# A nanobody against a marsupial pyrin domain-containing protein

The surface covered by this nanobody was mostly helical, with loops at its margins, and mixed hydrophobic side chains with charged and polar ones. It belonged to a pyrin domain-containing protein from marsupials (Metatheria). All structures and binding effects described here were computed, and none was measured.

Target sequence: KSKTPVAMDQHLTSSLDELVEHELRKFKRKLYHIALKKCYKPIPWGKLEPAHCDDLAQMLVKYYGEKYALEVTLKVLKAIHQQDVADMLLKKIQQGESGLGLSLSP

Starting nanobody: EVQLVESGGGLVQAGGSLRLSCAASGSIENAIVIGWYRQAPGKQRVVVASIIGSDFIYYSNSVKGRFTISRDNAKNTVYLQMNSLKPEDTAVYYCWLLRPGRKYYWGQGTQVTVSS

Here is the predicted structure of the unmutated complex.
Amino acid sequence: KSKTPVAMDQHLTSSLDELVEHELRKFKRKLYHIALKKCYKPIPWGKLEPAHCDDLAQMLVKYYGEKYALEVTLKVLKAIHQQDVADMLLKKIQQGESGLGLSLSP
Amino acid sequence: EVQLVESGGGLVQAGGSLRLSCAASGSIENAIVIGWYRQAPGKQRVVVASIIGSDFIYYSNSVKGRFTISRDNAKNTVYLQMNSLKPEDTAVYYCWLLRPGRKYYWGQGTQVTVSS
């Protein structure tokens, strides 16, 4: 496959692309209202509401950095009952350029 | 470069417990993800448990309620407490670590064998 490591925003985009339109709207709304660590601010609703998945992923990384963007994304996915998408995101990150080939057990 | 060394595996009866340790040669405090996966002979590698960011913890359904992941940043060590072990838990257990900048690390593994 690719020899170049996949950027965090690309991992997030792939996962968000698994959401159909009404699920993506739930994601954005939950993201806007989720409790954040003290040093972080919510992404303004005016930016979230119109965002396509790739823009949304880029904003998550821009506002929160790689580590917290991943944490927040997984939290929101779990909260909107998209555990399968969250599990796949974790799998893809573990599979990265390292070639670990990790799977989630049913 | 960070090296990870797993320990604590062994042979245990079904229903028993084991505690796995993963010692890192460098700081684990800045890890984006740190966790455990396992691989049984002839099977795919599967995620067991992960710590994401500071406080998000993921468990696979097959181990939820039986296994507990934790870490000690001062000792650069990650633990997996495994209770109520089943023969199906028999595998080589690996710790792995993702650091900022897309840096992935994994250990050599420790064998866990659960007898009937």
């Amino acid at each position: 496959k690719s020899k170049t490591p996949v950027a965090m925003d690309q991992h997030l985009t792939s996962s968000l692309d698994e959401l159909v339109e009404h699920e993506l709207r739930k994601f954005k709304r939950k993201l806007y209202h989720i409790a954040l660590k003290k040093c972080y601010k919510p992404i303004p609703w005016g930016k979230l509401e119109p965002a396509h998945c790739d823009d949304l992923a880029q904003m998550l990384v821009k506002y929160y950095g790689e580590k917290y963007a991943l944490e927040v994304t997984l939290k929101v996915l779990k909260a909107i009952h998209q555990q399968d998408v969250a599990d796949m995101l974790l799998k893809k990150i573990q599979q990265g350029e390292s070639g670990l080939g990790l799977s989630l057990s049913p | 470069e960070v090296q990870l060394v797993e320990s604590g595996g062994g042979l245990v009866q079904a229903g028993g417990s084991l505690r796995l340790s993963c010692a890192a040669s460098g700081s684990i405090e800045n890890a984006i993800v740190i966790g455990w996966y396992r691989q049984a002979p002839g099977k795919q590698r599967v995620v067991v448990a992960s710590i994401i960011g500071s406080d998000f913890i993921y468990y696979s359904n097959s181990v939820k309620g039986r296994f507990t992941i934790s870490r000690d940043n001062a000792k650069n060590t990650v633990y997996l407490q495994m209770n109520s072990l089943k023969p199906e838990d028999t595998a080589v257990y690996y710790c792995w670590l993702l650091r900022p900048g897309r840096k992935y690390y994994w250990g050599q593994g420790t064998q866990v064998t659960v007898s009937s």

Residues are numbered sequentially along each chain, not by an antibody scheme. Every change was made in the nanobody, and each variant was built on and compared with the best design so far.

## 1. I32T+Y58G

In CDR1, I32 lay against target M8, E66 and K67, while Y58 in CDR2 had no lasting contact. The pair was predicted to be harmful and was dropped. The nanobody shifted, T32 met target K67, L70 and E71, and binder I52 left L70 and L90. That lost hydrophobic contact may have mattered, but neither change could be blamed alone.

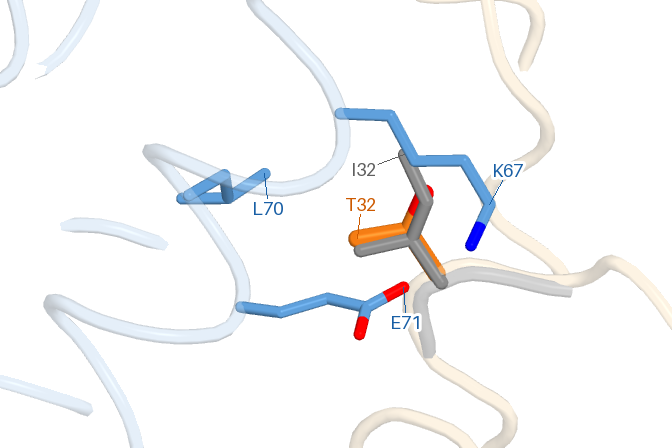
I32T near target K67, L70 and E71, with the old binder laid onto the new pose (old side chain gray, new one orange, target residues blue). These views use one predicted model apiece and draw its polar contacts as dashes; a bond that most other predictions lack is treated as absent in the text.

## 2. V33I

V33 in CDR1 made no consistent contact with the target. Isoleucine was predicted to be harmless but no improvement, so valine stayed. I33 reached target L70 while binder F56 lost K78, perhaps an even trade.

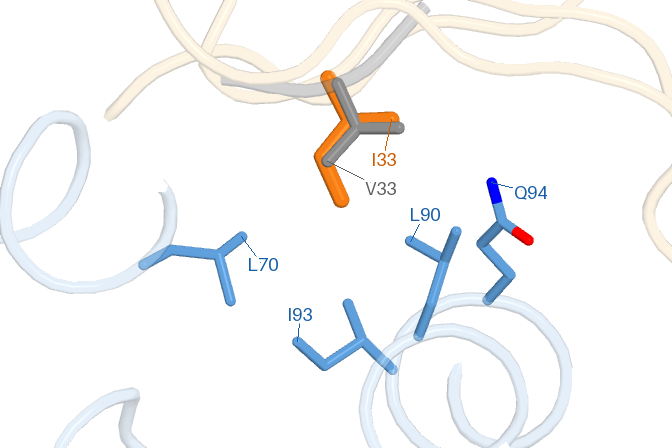
V33I with target L70, L90, I93 and Q94.

## 3. S50Y

S50 in CDR2 only grazed target Q94. The prediction for tyrosine was neutral, and it was not kept. Y50 hydrogen-bonded to target Q83 and D87 and rested on L90, but the nanobody moved and its I52 lost L70 and L90, possibly cancelling the gain.

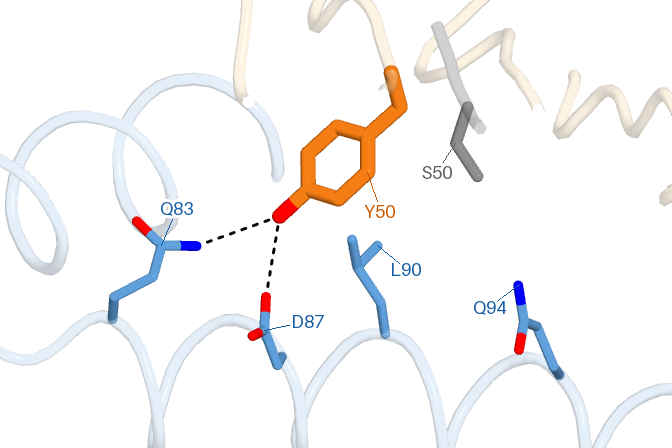
S50Y with target Q83, D87, L90 and Q94.

## 4. P100K

P100 in CDR3 brushed target E66. Lysine made no appreciable predicted difference and was set aside. In a shifted pose, K100 found no stable partner, so the nearby acid yielded no salt bridge.

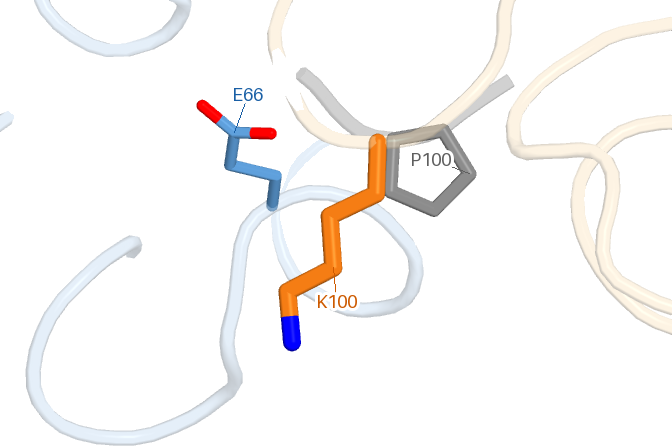
P100K beside target E66.

## 5. S50Y+R102I

Binder S50 lay at the edge of target Q94. R102 in CDR3 covered target P5, V6 and A7 and hydrogen-bonded to the P5 backbone. Together the changes were predicted to be harmless, without earning a place. Y50 leaned on target L90, while I102 only skimmed V6, M8 and their neighbours, suggesting that the arginine's contacts were replaceable.

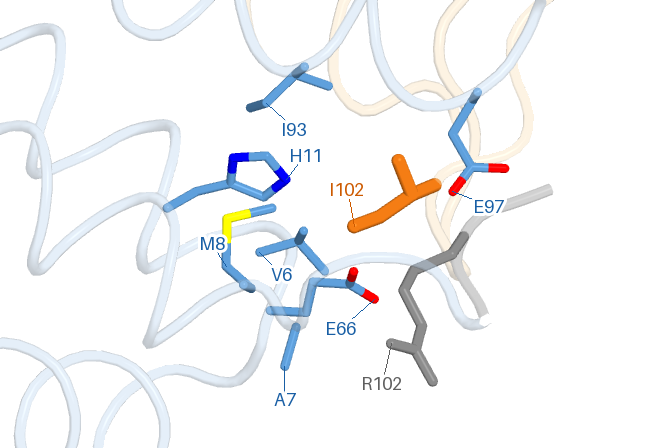
R102I with target V6, A7, M8, H11 and E66.

## 6. I32G

This variant removed the side chain with which binder I32 met target M8, E66 and K67. Predicted binding was essentially unchanged, and isoleucine remained. G32 scarcely reached K67, but the nanobody resettled, bringing its framework Y37 and Q44 to target Q94 and K91. These contacts may have compensated.

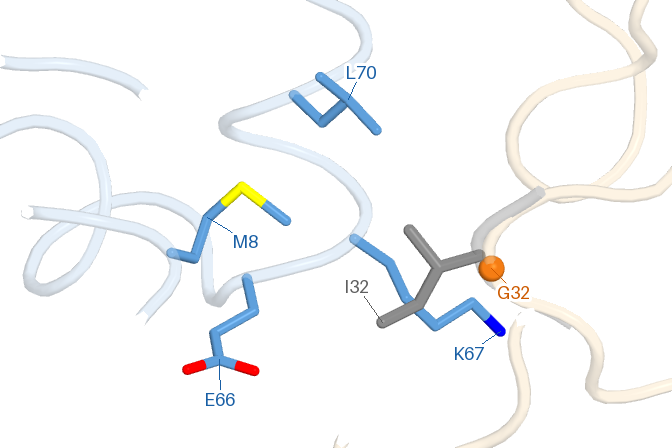
I32G with target M8, E66, K67 and L70.

## 7. R102M

Binder R102, still lying along target P5, V6 and A7, became methionine. This was predicted to be very helpful, and the variant became the best design so far. M102 gave up the backbone hydrogen bond and settled against target A7 and M8. A flexible, unbranched hydrophobic chain probably suited this patch better than charged arginine or the shorter, branched isoleucine.

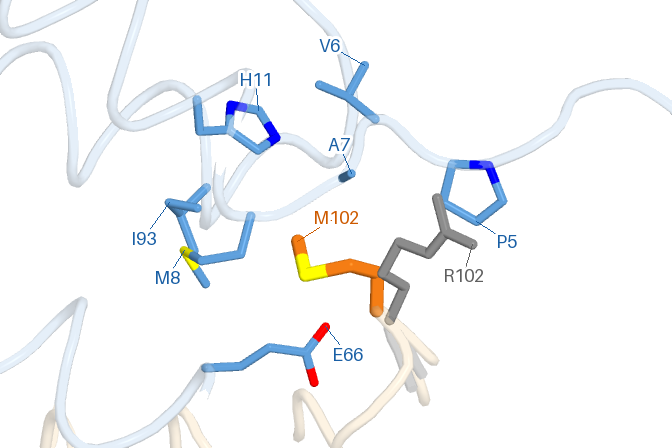
R102M with target P5, V6, A7 and M8.

## 8. I32L

Binder I32 now touched target E66, K67 and L70. Its isomer leucine was predicted to be harmful and was discarded. L32 kept E66 and K67 but missed L70. Since glycine had been tolerated earlier, an awkward shape seemed a likelier cause than lost contact alone.

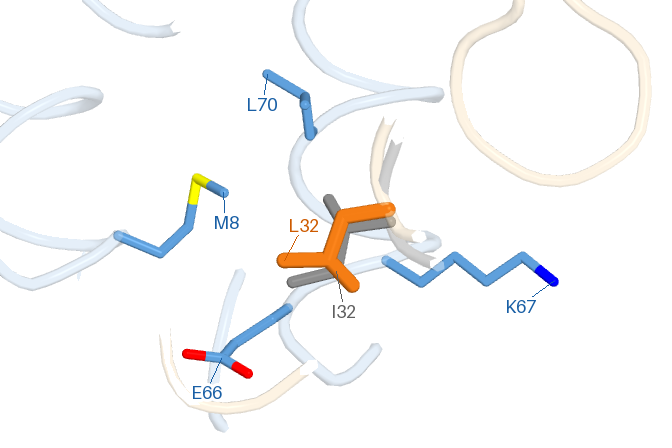
I32L with target M8, E66, K67 and L70.

## 9. V33Y+I52R

Binder V33 lightly touched target L70 and I93, and I52 in CDR2 sat on L70, L74 and L90. The computed effect was very harmful, and both changes were rejected. In a new pose, Y33 contacted target I93, Q94 and the L90 backbone, while R52 kept L90 and hydrogen-bonded to Q94. Losing hydrophobic cover over L70 and L74 was a plausible cost, although the bulky tyrosine may have contributed.

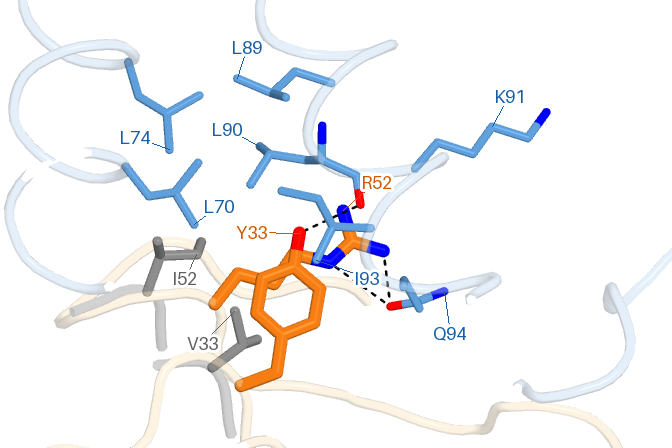
I52R and V33Y with target L70, L74, L90, I93 and Q94.

## 10. N30K

N30 in CDR1 made only glancing contact with target K67. Lysine was predicted to be harmless and was not adopted. K30 remained just as peripheral, which may explain why its like charge went unpenalized.

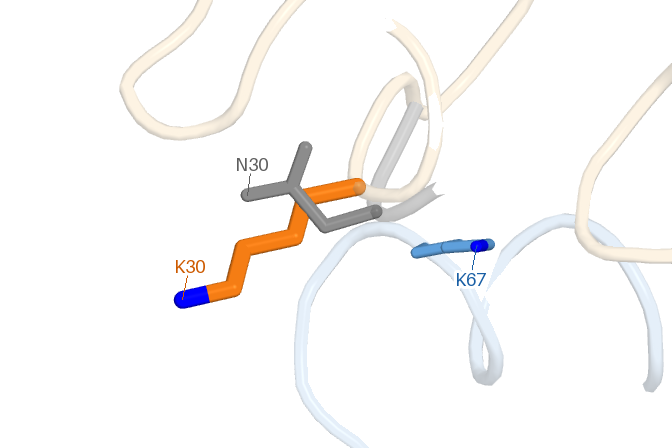
N30K beside target K67.

## 11. F56L

F56 in CDR2 spread across target L74, K75 and K78. Leucine was predicted to be helpful and was carried forward. The pose adjusted, and L56 retained only L74. A smaller aliphatic group may have fitted that leucine more comfortably, though the contacts alone did not explain the gain.

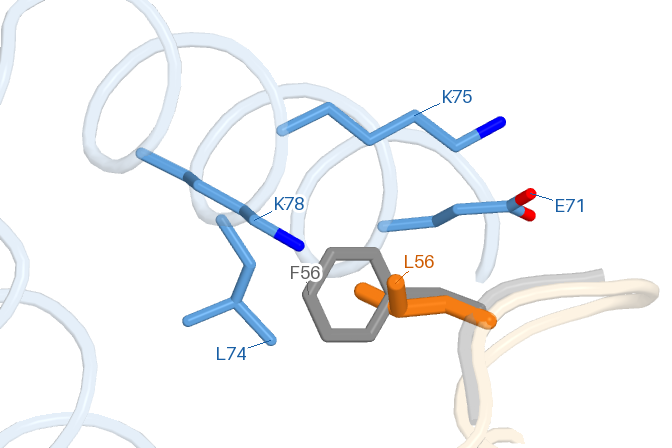
F56L with target E71, L74, K75 and K78.

## 12. M102G

Binder M102, resting on target A7 and M8, was cut back to glycine. The change was predicted to be severely harmful, so methionine stayed. G102 hardly reached target P5, and new contacts from binder Y104 and W106 to E97 did not make up for it. This supported the inference that covering A7 and M8 was valuable.

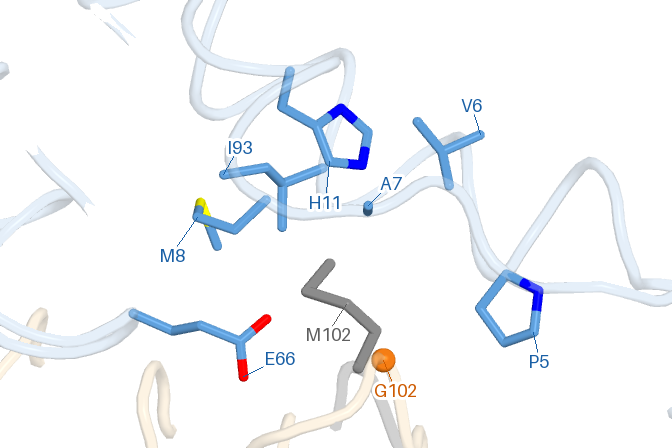
M102G with target P5, V6, A7 and M8.

## 13. I52S

Binder I52 bridged target L70 and L90. For serine, the prediction was strongly harmful, and it was abandoned. S52 merely grazed target E71, the pose moved, and binder S50 lost a hydrogen bond to Q94. As with arginine, a polar residue seemed a poor match for these leucines, and here the change stood alone.

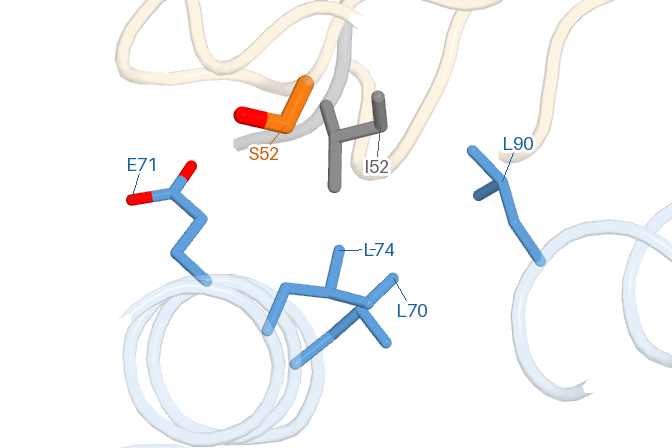
I52S with target L70, E71, L74 and L90.

## 14. E29W+L56R

E29 in CDR1 formed a backbone hydrogen bond with target K67, and binder L56 touched L74. This combination was predicted to be harmful and went no further. Both contacts survived, although binder I32 lost target L70. The changes added positive charge near a lysine-rich surface, which may have hurt, but their effects were not separated.

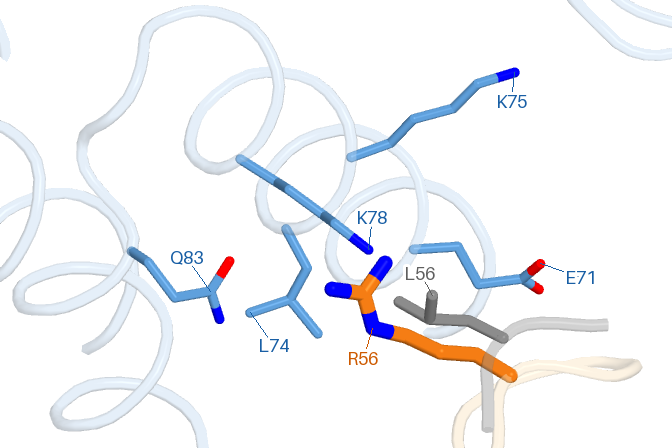
L56R with target E71, L74, K75 and K78.

## 15. D55N+Y58K

In CDR2, D55 sat close to the like-charged target E71, and Y58 now lay on L90. The pair came out neutral in the prediction and was not retained. N55 removed the charge conflict, and K58 made a salt bridge with target D87 while keeping L90. Binder I32 lost M8, but why the apparent gains brought nothing was unclear.

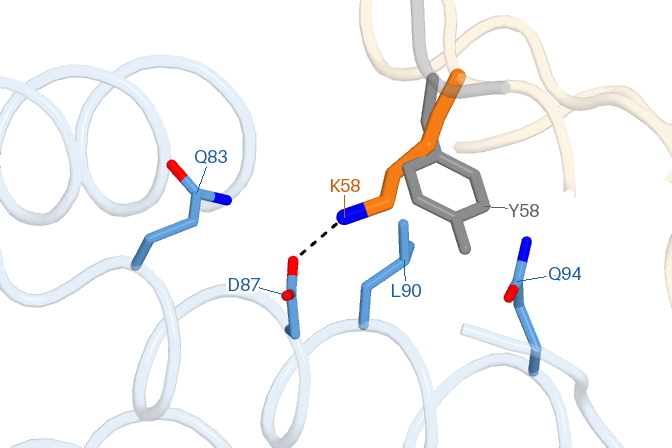
Y58K with target Q83, D87, L90 and Q94.

## 16. A31E+D55W

A31 in CDR1 was just within reach of target K67, and binder D55 still faced E71. The variant was predicted to be very harmful and was rejected. E31 formed no salt bridge with K67, while W55 lay against target E71 and K75. A large ring may have suited these charged residues poorly, but the glutamate could equally have been responsible.

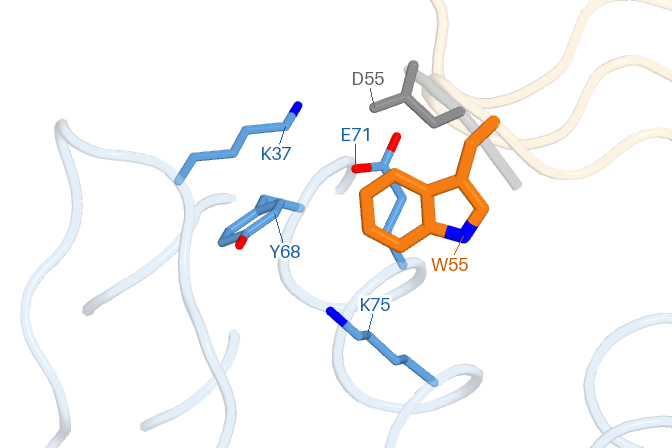
D55W with target K37, Y68, E71 and K75.

## 17. V33I+S54D

Binder V33 sat at the fringe of target L70 and I93. S54 in CDR2 hydrogen-bonded to target K37 and K67 and made a backbone hydrogen bond with E71. The pair was predicted to be helpful and was kept. I33 reached L70, and D54 formed salt bridges with both lysines, preserving the backbone bond despite the like charge of E71. V33I had been neutral in an earlier background, which pointed to the aspartate, although S54D was never tried alone.

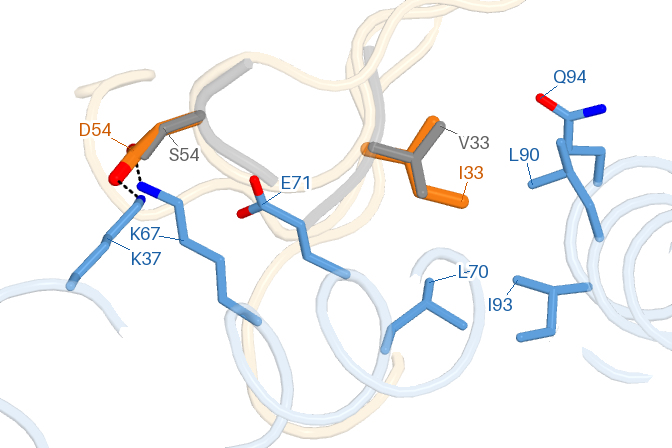
S54D and V33I with target K37, K67, L70 and E71.

## What the target wants from a binder

The best design overall carried V33I+S54D+F56L+R102M. It was predicted to bind far better than the starting nanobody, with a confidently modelled interface.

Final nanobody: EVQLVESGGGLVQAGGSLRLSCAASGSIENAIIIGWYRQAPGKQRVVVASIIGDDLIYYSNSVKGRFTISRDNAKNTVYLQMNSLKPEDTAVYYCWLLRPGMKYYWGQGTQVTVSS

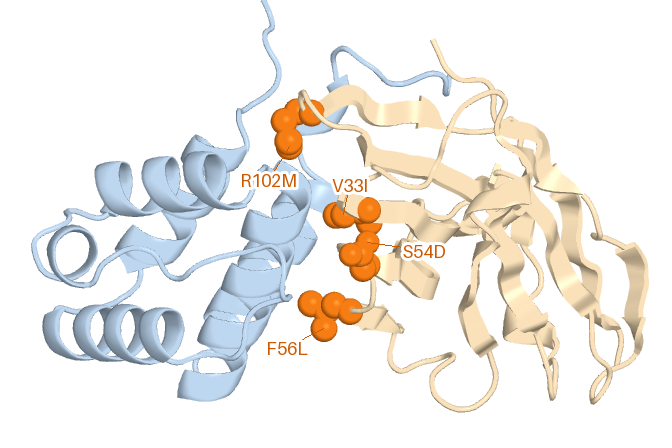
The final complex, with the target pale blue, the binder pale orange and the side chains that differ from the start as orange spheres.

The predictions favored well-fitted hydrophobic side chains on the target's nonpolar patches: methionine at binder position 102 against A7 and M8, isoleucine at 52 across L70 and L90, and leucine at 56 on L74. They also favored aspartate at 54, between target K37 and K67, at least together with isoleucine at 33. Around these, binder I32 covered target M8, E66, K67 and L70, and Y37, V47, S50 and W96 gathered at target Q94.

The predictions argued against glycine at binder position 102, a polar residue at 52 and leucine at 32. Tyrosine at 33, tryptophan at 55 and arginine at 56 were suspect, but appeared only in paired changes. Extra hydrogen bonds or salt bridges from positions 50 and 58 brought no net predicted gain, so a new polar contact was not in itself a sign of a better design.